Designing a minibinder against a USP8 dimerisation domain-containing protein

The target is a USP8 dimerisation domain-containing protein from Steinernema, and the sequence shown may be one domain of it.

Target sequence: MNSDVLIVLNPKVRFEQLVAKSTVNVQLHPSMPLMRLIDALCLMKRLYEEYFEARNLEYAYMYGMRILSVSKAVVSRQDYCSSMTHIIENKILSKEFYAQMEQIRDAINHTYAKEAELLSKNMQERREQLLSATVSPESEHA

Starting binder, 72 residues: MLLKFFDSLSPDQKESGIFIVFLELRSGNVSEEAKEIFKKFIKALESKDPNAKEERKKLIEELEEVLKKAEQ

The structures and binding outcomes described here all come from a structure prediction model; none of them has been measured.

With Gln13Val in place, the binder is predicted to underperform the reference, here the starting design, by a wide margin. Gln13 sits on the binder's helix 2 and only grazes the target's Leu43 and Arg46. With valine, the model does not settle on a reliable placement, so there are no new contacts to read. Valine cannot offer the polar amide that glutamine has, which may matter at this spot, though such light contacts hardly explain so large a drop. The reference stays as it is.

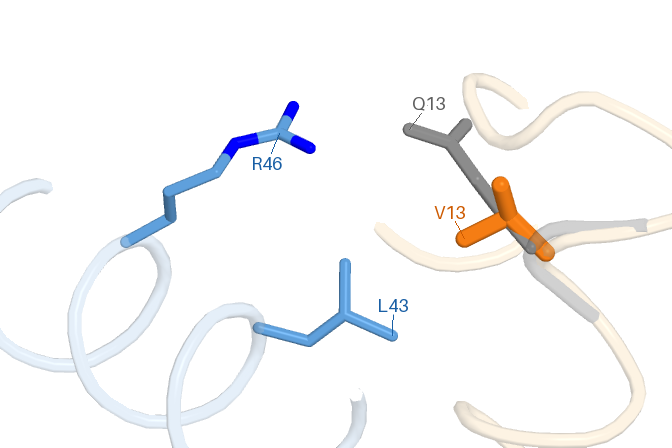
Close-up of Gln13Val, with the old side chain in gray, the new one in orange and the target's Leu43 and Arg46 in blue. Throughout, dashed lines are the polar contacts of just the one model drawn; the description keeps to bonds found in a majority of the models.

If Phe19Gln is tested, it should come out far behind the reference, according to the prediction. Phe19, also on helix 2, packs against the target's Met32 and Leu37. Once glutamine replaces it, the predicted complex is too uncertain for its contacts to be trusted. The likely reason is polarity: an amide is a poor substitute for an aromatic ring against two greasy side chains. Phe19 is kept.

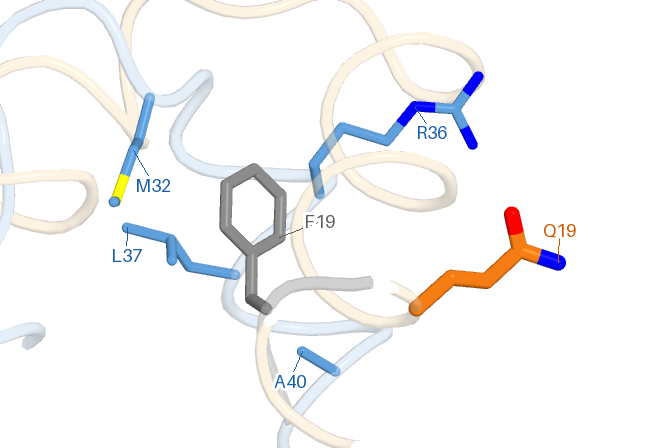
Close-up of Phe19Gln, the variant laid onto the earlier design's pose, with the target's Met32, Arg36, Leu37 and Ala40.

Consider Phe5Ile/Glu24Ile/Arg26Asn. Relative to the reference, the predicted affinity of this binder for the target is greatly lowered. Phe5, on helix 1, lies against the target's Leu43, Arg46, Leu47 and Glu50. On helix 2, Glu24 hydrogen-bonds to Tyr63 and forms a salt bridge with Arg66, while the side chain of Arg26 hydrogen-bonds to the backbone of the target's Gln27. None of the replacements has a dependable modelled position. Isoleucine at 24 cannot keep the charge pairing, which probably hurts, but the three changes come together and their shares cannot be separated. None is carried forward.

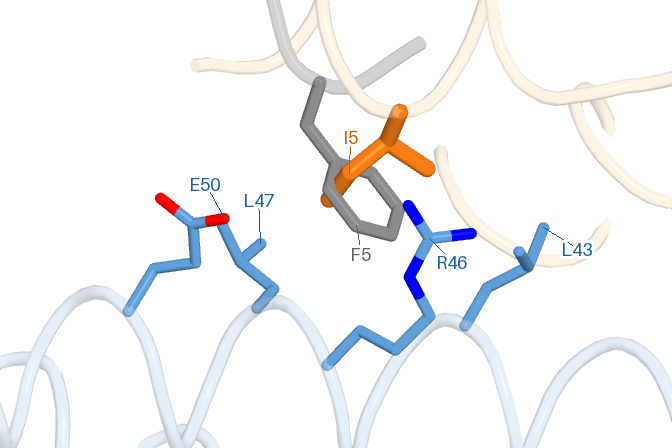
Close-up of Phe5Ile, with the target's Leu43, Arg46, Leu47 and Glu50.

The Glu15Lys/Phe19Met/Leu23Tyr variant is scored against the reference, and its predicted binding is judged much worse. All three positions are on helix 2. In the reference, Glu15 rests on the target's Arg36, Phe19 on Met32 and Leu37, and Leu23 on Met44. The model gives no trustworthy arrangement for the new side chains. Lysine would place a positive charge near the positive Arg36, a plausible source of trouble, yet nothing here isolates it from the other two changes. The reference is unchanged.

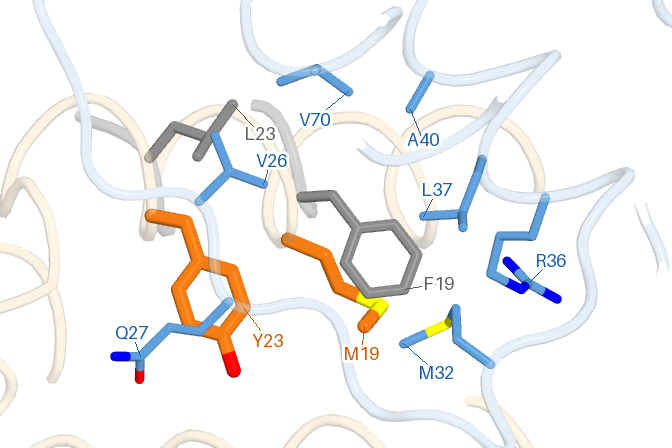
Close-up of Phe19Met and Leu23Tyr, with the target's Val26, Gln27, Met32, Arg36, Leu37, Ala40 and Val70.

With Glu24Met/Leu45Phe/Glu46Asp in place, the binder is predicted to fall far short of the reference. Met24 still touches the target's Tyr63 and Arg66, but the hydrogen bond and salt bridge made by Glu24 are gone. On helix 3, Leu45 packs on Ser31 and Pro33, whereas Phe45 packs on Pro33 and Arg36; Asp46 keeps the hydrogen bond to Ser31 but not the packing. Elsewhere Ile20 gains Ala40, while Glu15 loses Arg36 and Leu23 loses Met44. Losing the charge at 24 is a likely contributor, though the blame cannot be assigned within the group. The reference stands.

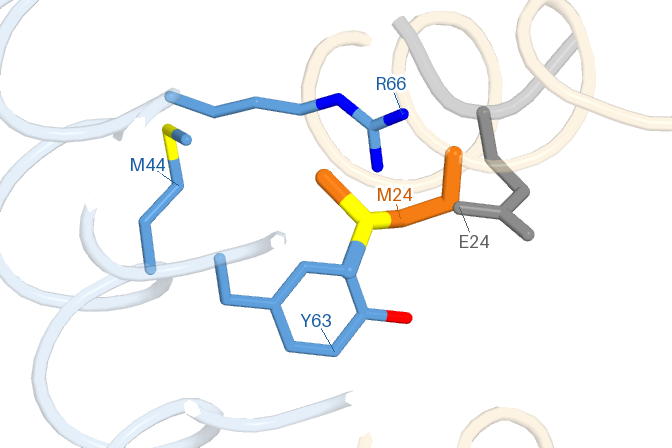
Close-up of Glu24Met, with the target's Met44, Tyr63 and Arg66.

If Arg26Gln is tested, it should come out ahead of the reference, the model predicts. In the starting design, the side chain of Arg26 on helix 2 hydrogen-bonds to the backbone of the target's Gln27. Gln26 makes no lasting contact with the target in this model, so the contacts do not account for the gain. The change removes a positive charge and shortens the side chain, but which of these helps is unclear. Arg26Gln is carried forward, and the reference now has Gln26.

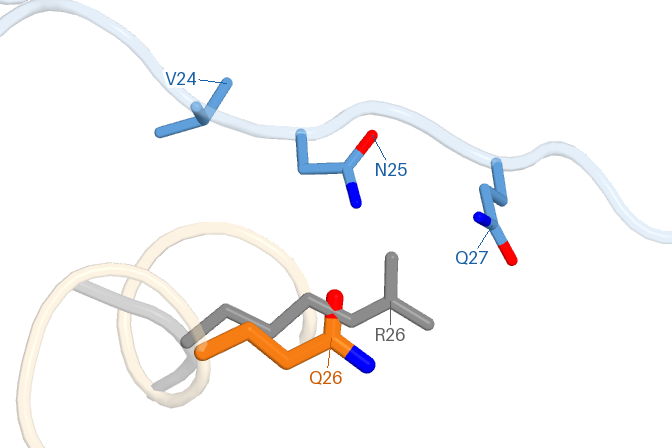
Close-up of Arg26Gln, with the target's Val24, Asn25 and Gln27.

Consider Glu24Asp. Relative to the reference, the predicted affinity of this binder for the target is neither raised nor lowered to any real degree. Asp24 keeps both links that Glu24 makes on helix 2, the hydrogen bond to the target's Tyr63 and the salt bridge with Arg66. The two residues carry the same negative charge and differ by one carbon in length, which fits the near tie. Glu24 remains in the reference.

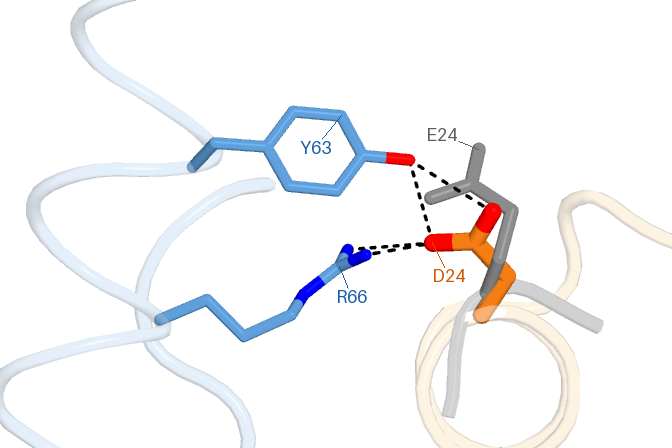
Close-up of Glu24Asp, with the target's Tyr63 and Arg66.

The Phe5Asp variant is scored against the reference, and its predicted binding is judged far worse. Phe5 on helix 1 covers the target's Leu43, Arg46, Leu47 and Glu50; Asp5 keeps only Leu47. Nearby, Met1 lets go of Tyr51 and Ser16 loses its hydrogen bond to Arg36, while Phe19 gains packing on Arg36. A small charged side chain probably cannot replace the broad hydrophobic surface of phenylalanine here. Phe5 is retained.

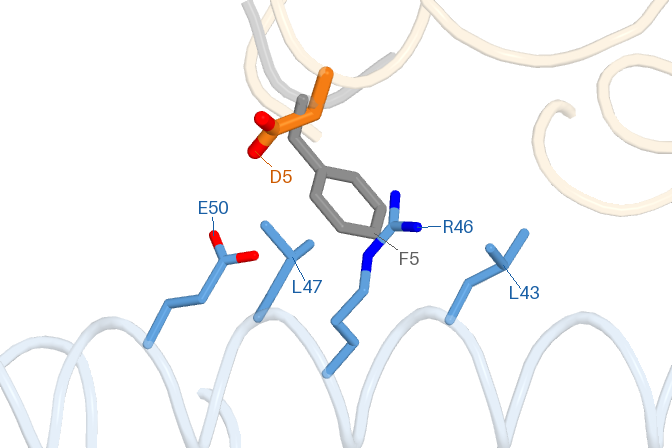
Close-up of Phe5Asp, with the target's Leu43, Arg46, Leu47 and Glu50.

With Leu23Phe in place, the binder is predicted to outperform the reference. Leu23 on helix 2 packs only on the target's Val26 in the current reference, whereas Phe23 reaches Val26, Leu28, Met44 and Val70. Phe19 also picks up Arg36, and the side chain of Gln26 now hydrogen-bonds to the backbone of Gln27, while Met1 loses Leu47. The larger aromatic ring likely helps by covering more of this hydrophobic patch. Leu23Phe is carried forward alongside Gln26.

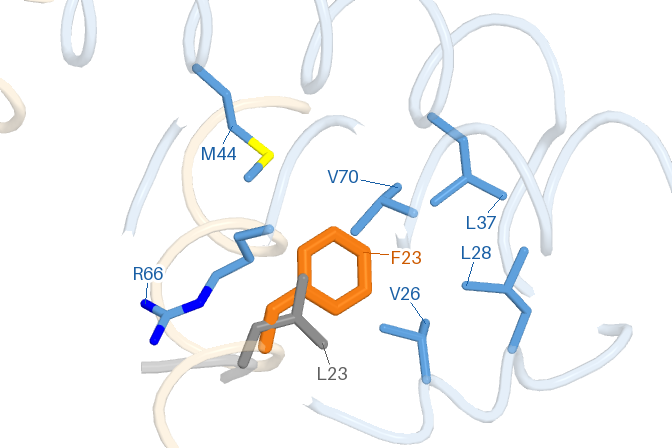
Close-up of Leu23Phe, with the target's Val26, Leu28, Leu37, Met44, Arg66 and Val70.

If Leu45Ile is tested, it should come out about level with the reference, by the model's prediction. Leu45 lies on helix 3 against the target's Ser31 and Pro33, and Ile45 packs on the same pair. Met1 regains Leu47 at the far side of the interface, with no evident benefit. Leucine and isoleucine are equally greasy and the same size, so a near tie is unsurprising. The reference keeps Leu45.

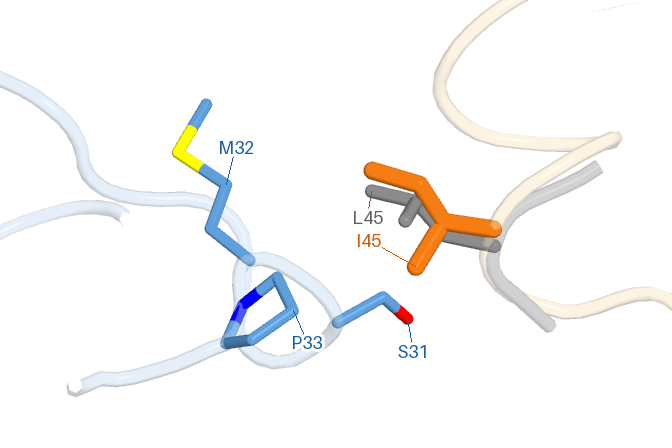
Close-up of Leu45Ile, with the target's Ser31, Met32 and Pro33.

Consider Glu24Pro. Relative to the reference, the predicted affinity of this binder for the target is lowered by a wide margin. Pro24 still packs on the target's Tyr63 and Arg66, but the hydrogen bond and the salt bridge disappear. The disturbance spreads: Asp12 loses its salt bridge with Arg36, Ser16 its packing there, and Gln26 its hydrogen bond to the backbone of Gln27. New contacts from Met1 to Leu47, Gln13 to Leu43 and Glu15 to Arg36 do not make up for this. Loss of the negative charge opposite Arg66 is a probable cause. Glu24 stays.

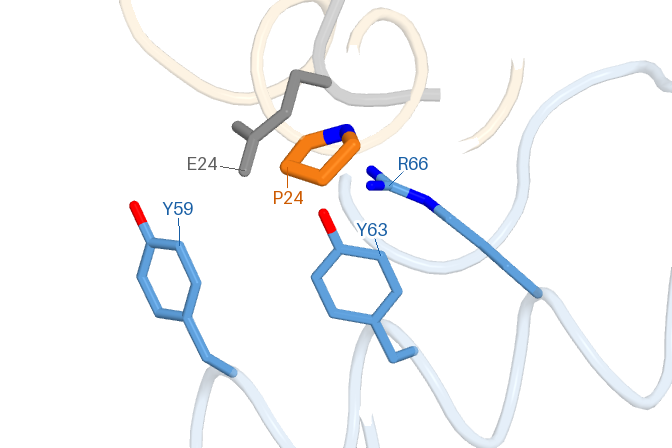
Close-up of Glu24Pro, the old binder laid onto the new pose, with the target's Tyr59, Tyr63 and Arg66.

The Ser27Thr variant is scored against the reference, and its predicted binding is judged roughly equivalent. Ser27, on helix 2, comes only lightly into contact with the target's Val24 and Arg66. Thr27 packs on Val24 more firmly, presumably through its extra methyl group, but this small gain does not shift the overall prediction. Ser27 is kept for now.

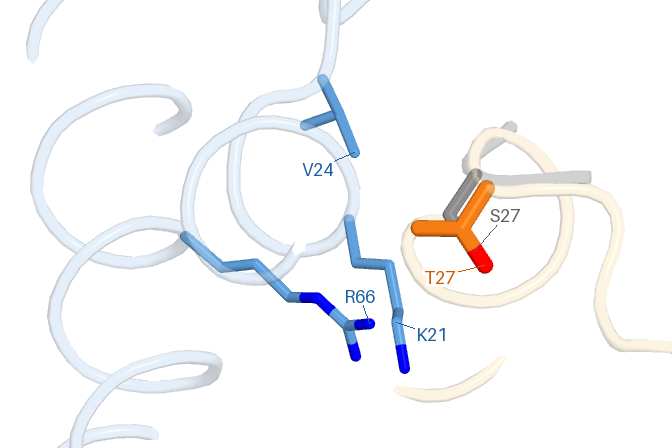
Close-up of Ser27Thr, with the target's Lys21, Val24 and Arg66.

With Glu24Thr in place, the binder is predicted to underperform the reference plainly, though not as severely as with proline. Thr24 rests on the target's Tyr63 and Arg66 without the hydrogen bond or salt bridge of Glu24. Met1 gains Leu47, and Ser16 loses its packing on Arg36. The missing negative charge again offers a likely explanation, since threonine is polar but neutral. Glu24 remains.

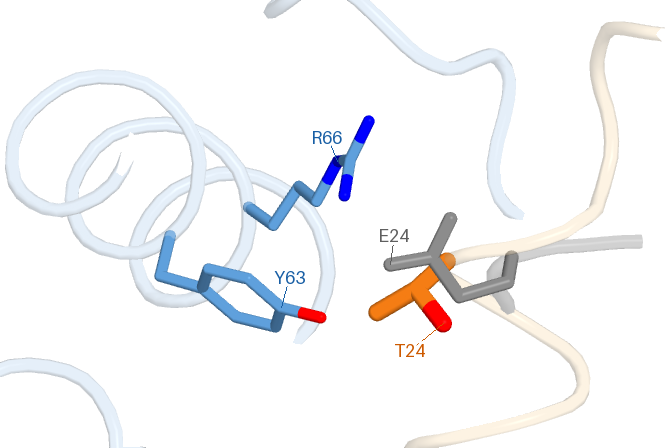
Close-up of Glu24Thr, with the target's Tyr63 and Arg66.

If Glu15Tyr is tested, it should come out far behind the reference, on the model's prediction. Both Glu15 and Tyr15, on helix 2, pack on the target's Arg36, and Met1 even gains Leu47. The listed contacts therefore do not show where the loss arises. One possibility is charge: glutamate is negative beside a positive arginine, and tyrosine is neutral. Glu15 is kept.

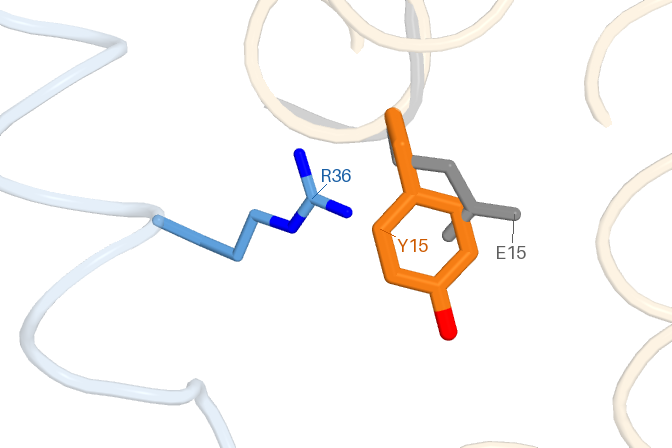
Close-up of Glu15Tyr, with the target's Arg36.

Consider Phe5Tyr/Phe19Trp/Ser27Ala. Relative to the reference, the predicted affinity of this binder for the target is raised. Tyr5 keeps all the packing of Phe5, on Leu43, Arg46, Leu47 and Glu50, and its side chain adds a hydrogen bond to the backbone of Leu43. Trp19 holds Met32 and Leu37 but drops Arg36, and Ala27 packs on Val24. Met1 gains Leu47 and Glu24 packs on Tyr63, while Phe38 and Ile42 on helix 3 both lose Met32. The added hydrogen bond is an attractive explanation, but the three changes are not tested apart. All three are carried forward.

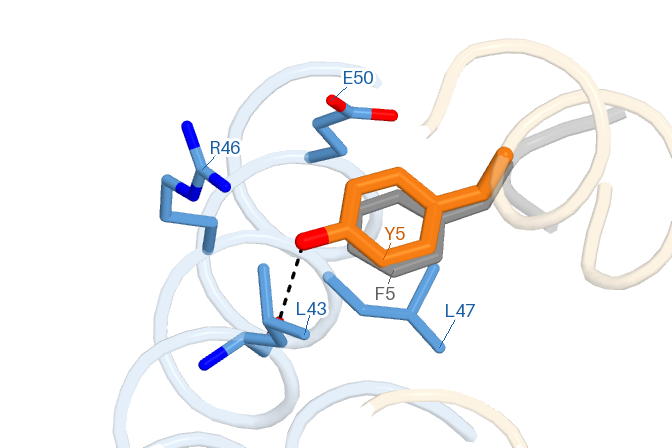
Close-up of Phe5Tyr, with the target's Leu43, Arg46, Leu47 and Glu50.

The Phe22Tyr variant is scored against the reference, and its predicted binding is judged about the same. Phe22 on helix 2 packs on the target's Met32, and Tyr22 does likewise; the only listed loss is Glu24's packing on Tyr63. Both side chains are aromatic and similar in size, so the added hydroxyl seems to make little difference. Phe22 stays in the reference.

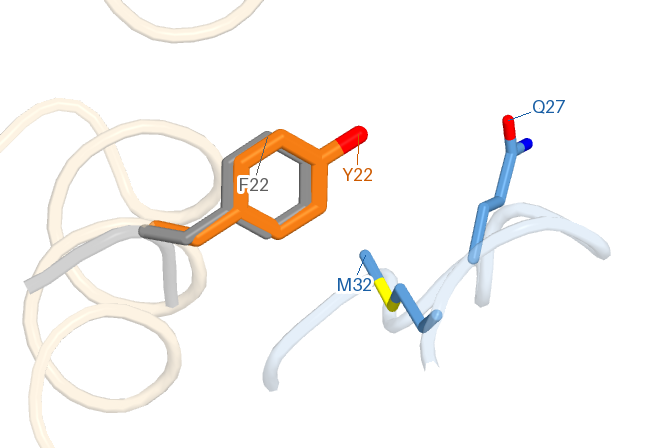
Close-up of Phe22Tyr, with the target's Gln27 and Met32.

With Gln13Tyr in place, the binder is predicted to trail the reference by a wide margin. Unlike Gln13, which scarcely meets Leu43 and Arg46, Tyr13 packs on the target's Asp39 and Leu43. Meanwhile Trp19 loses Leu37, Phe22 loses Met32 and Ala27 loses Val24. Tyrosine, like valine before it, lacks glutamine's amide, and that shared loss may matter; local contact alone clearly does not predict the result. Gln13 is kept.

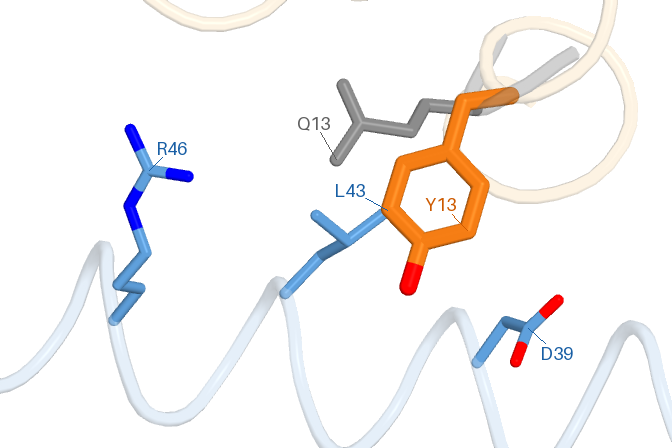
Close-up of Gln13Tyr, with the target's Asp39, Leu43 and Arg46.

If Trp19Glu is tested, it should come out far behind the reference, the model predicts. Trp19 packs on the target's Met32 and Leu37, and with glutamate the model offers no dependable pose to compare. Putting a negative charge against these hydrophobic side chains is the probable problem, in keeping with the earlier glutamine result. Trp19 remains.

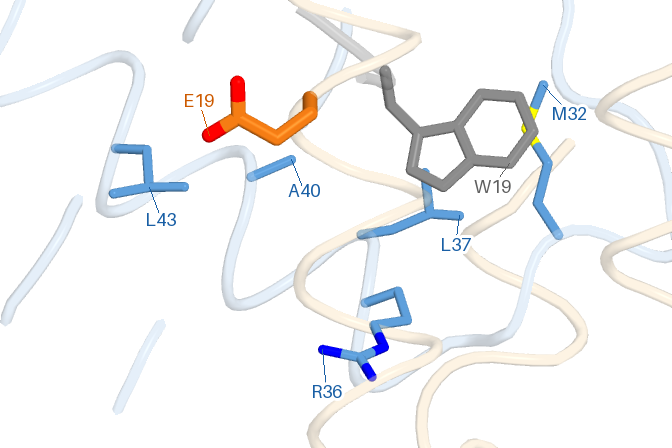
Close-up of Trp19Glu, the variant laid onto the earlier design's pose, with the target's Met32, Arg36, Leu37, Ala40 and Leu43.

The overall best design is therefore the reference carrying Phe5Tyr, Phe19Trp, Leu23Phe, Arg26Gln and Ser27Ala, and it is predicted to bind far better than the starting design.

Final binder: MLLKYFDSLSPDQKESGIWIVFFELQAGNVSEEAKEIFKKFIKALESKDPNAKEERKKLIEELEEVLKKAEQ

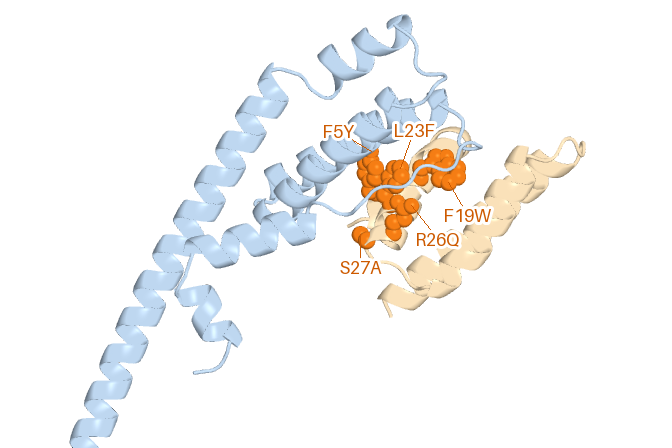
The whole final complex, with the target in pale blue, the binder in pale orange and the side chains that differ from the start as orange spheres.

Taken together, the predictions favor a binder whose helix 2 carries most of the interface, supported by helix 1 and helix 3. Position 19 wants a large aromatic side chain against the target's Met32 and Leu37; glutamine and glutamate both fail there alone. Position 23 favors phenylalanine over leucine, filling the patch around Val26, Leu28, Met44 and Val70. Position 5 wants an aromatic ring over Leu43 and Leu47, and aspartate is to be avoided. Tyrosine at 5 looks promising, but it is tested only together with Trp19 and Ala27, so its own value is unproven.

Position 24 wants a negative charge for Tyr63 and Arg66: aspartate serves about as well as glutamate, while threonine and especially proline cost binding in the model. Glutamate is also preferred at 15, beside Arg36, and glutamine at 13, though the contacts explain neither preference well. Glutamine beats arginine at 26, again without a clear reason.

Some positions are more forgiving. Phenylalanine and tyrosine are interchangeable at 22, as are leucine and isoleucine at 45, and serine and threonine at 27. The failed groups containing Ile5, Met19, Tyr23, Asn26, Phe45 or Asp46 do not show that any one of those changes is harmful by itself. The broad lesson is to match greasy surface with large hydrophobic side chains, keep negative charge near Arg36 and Arg66, and not assume that an extra contact means stronger predicted binding.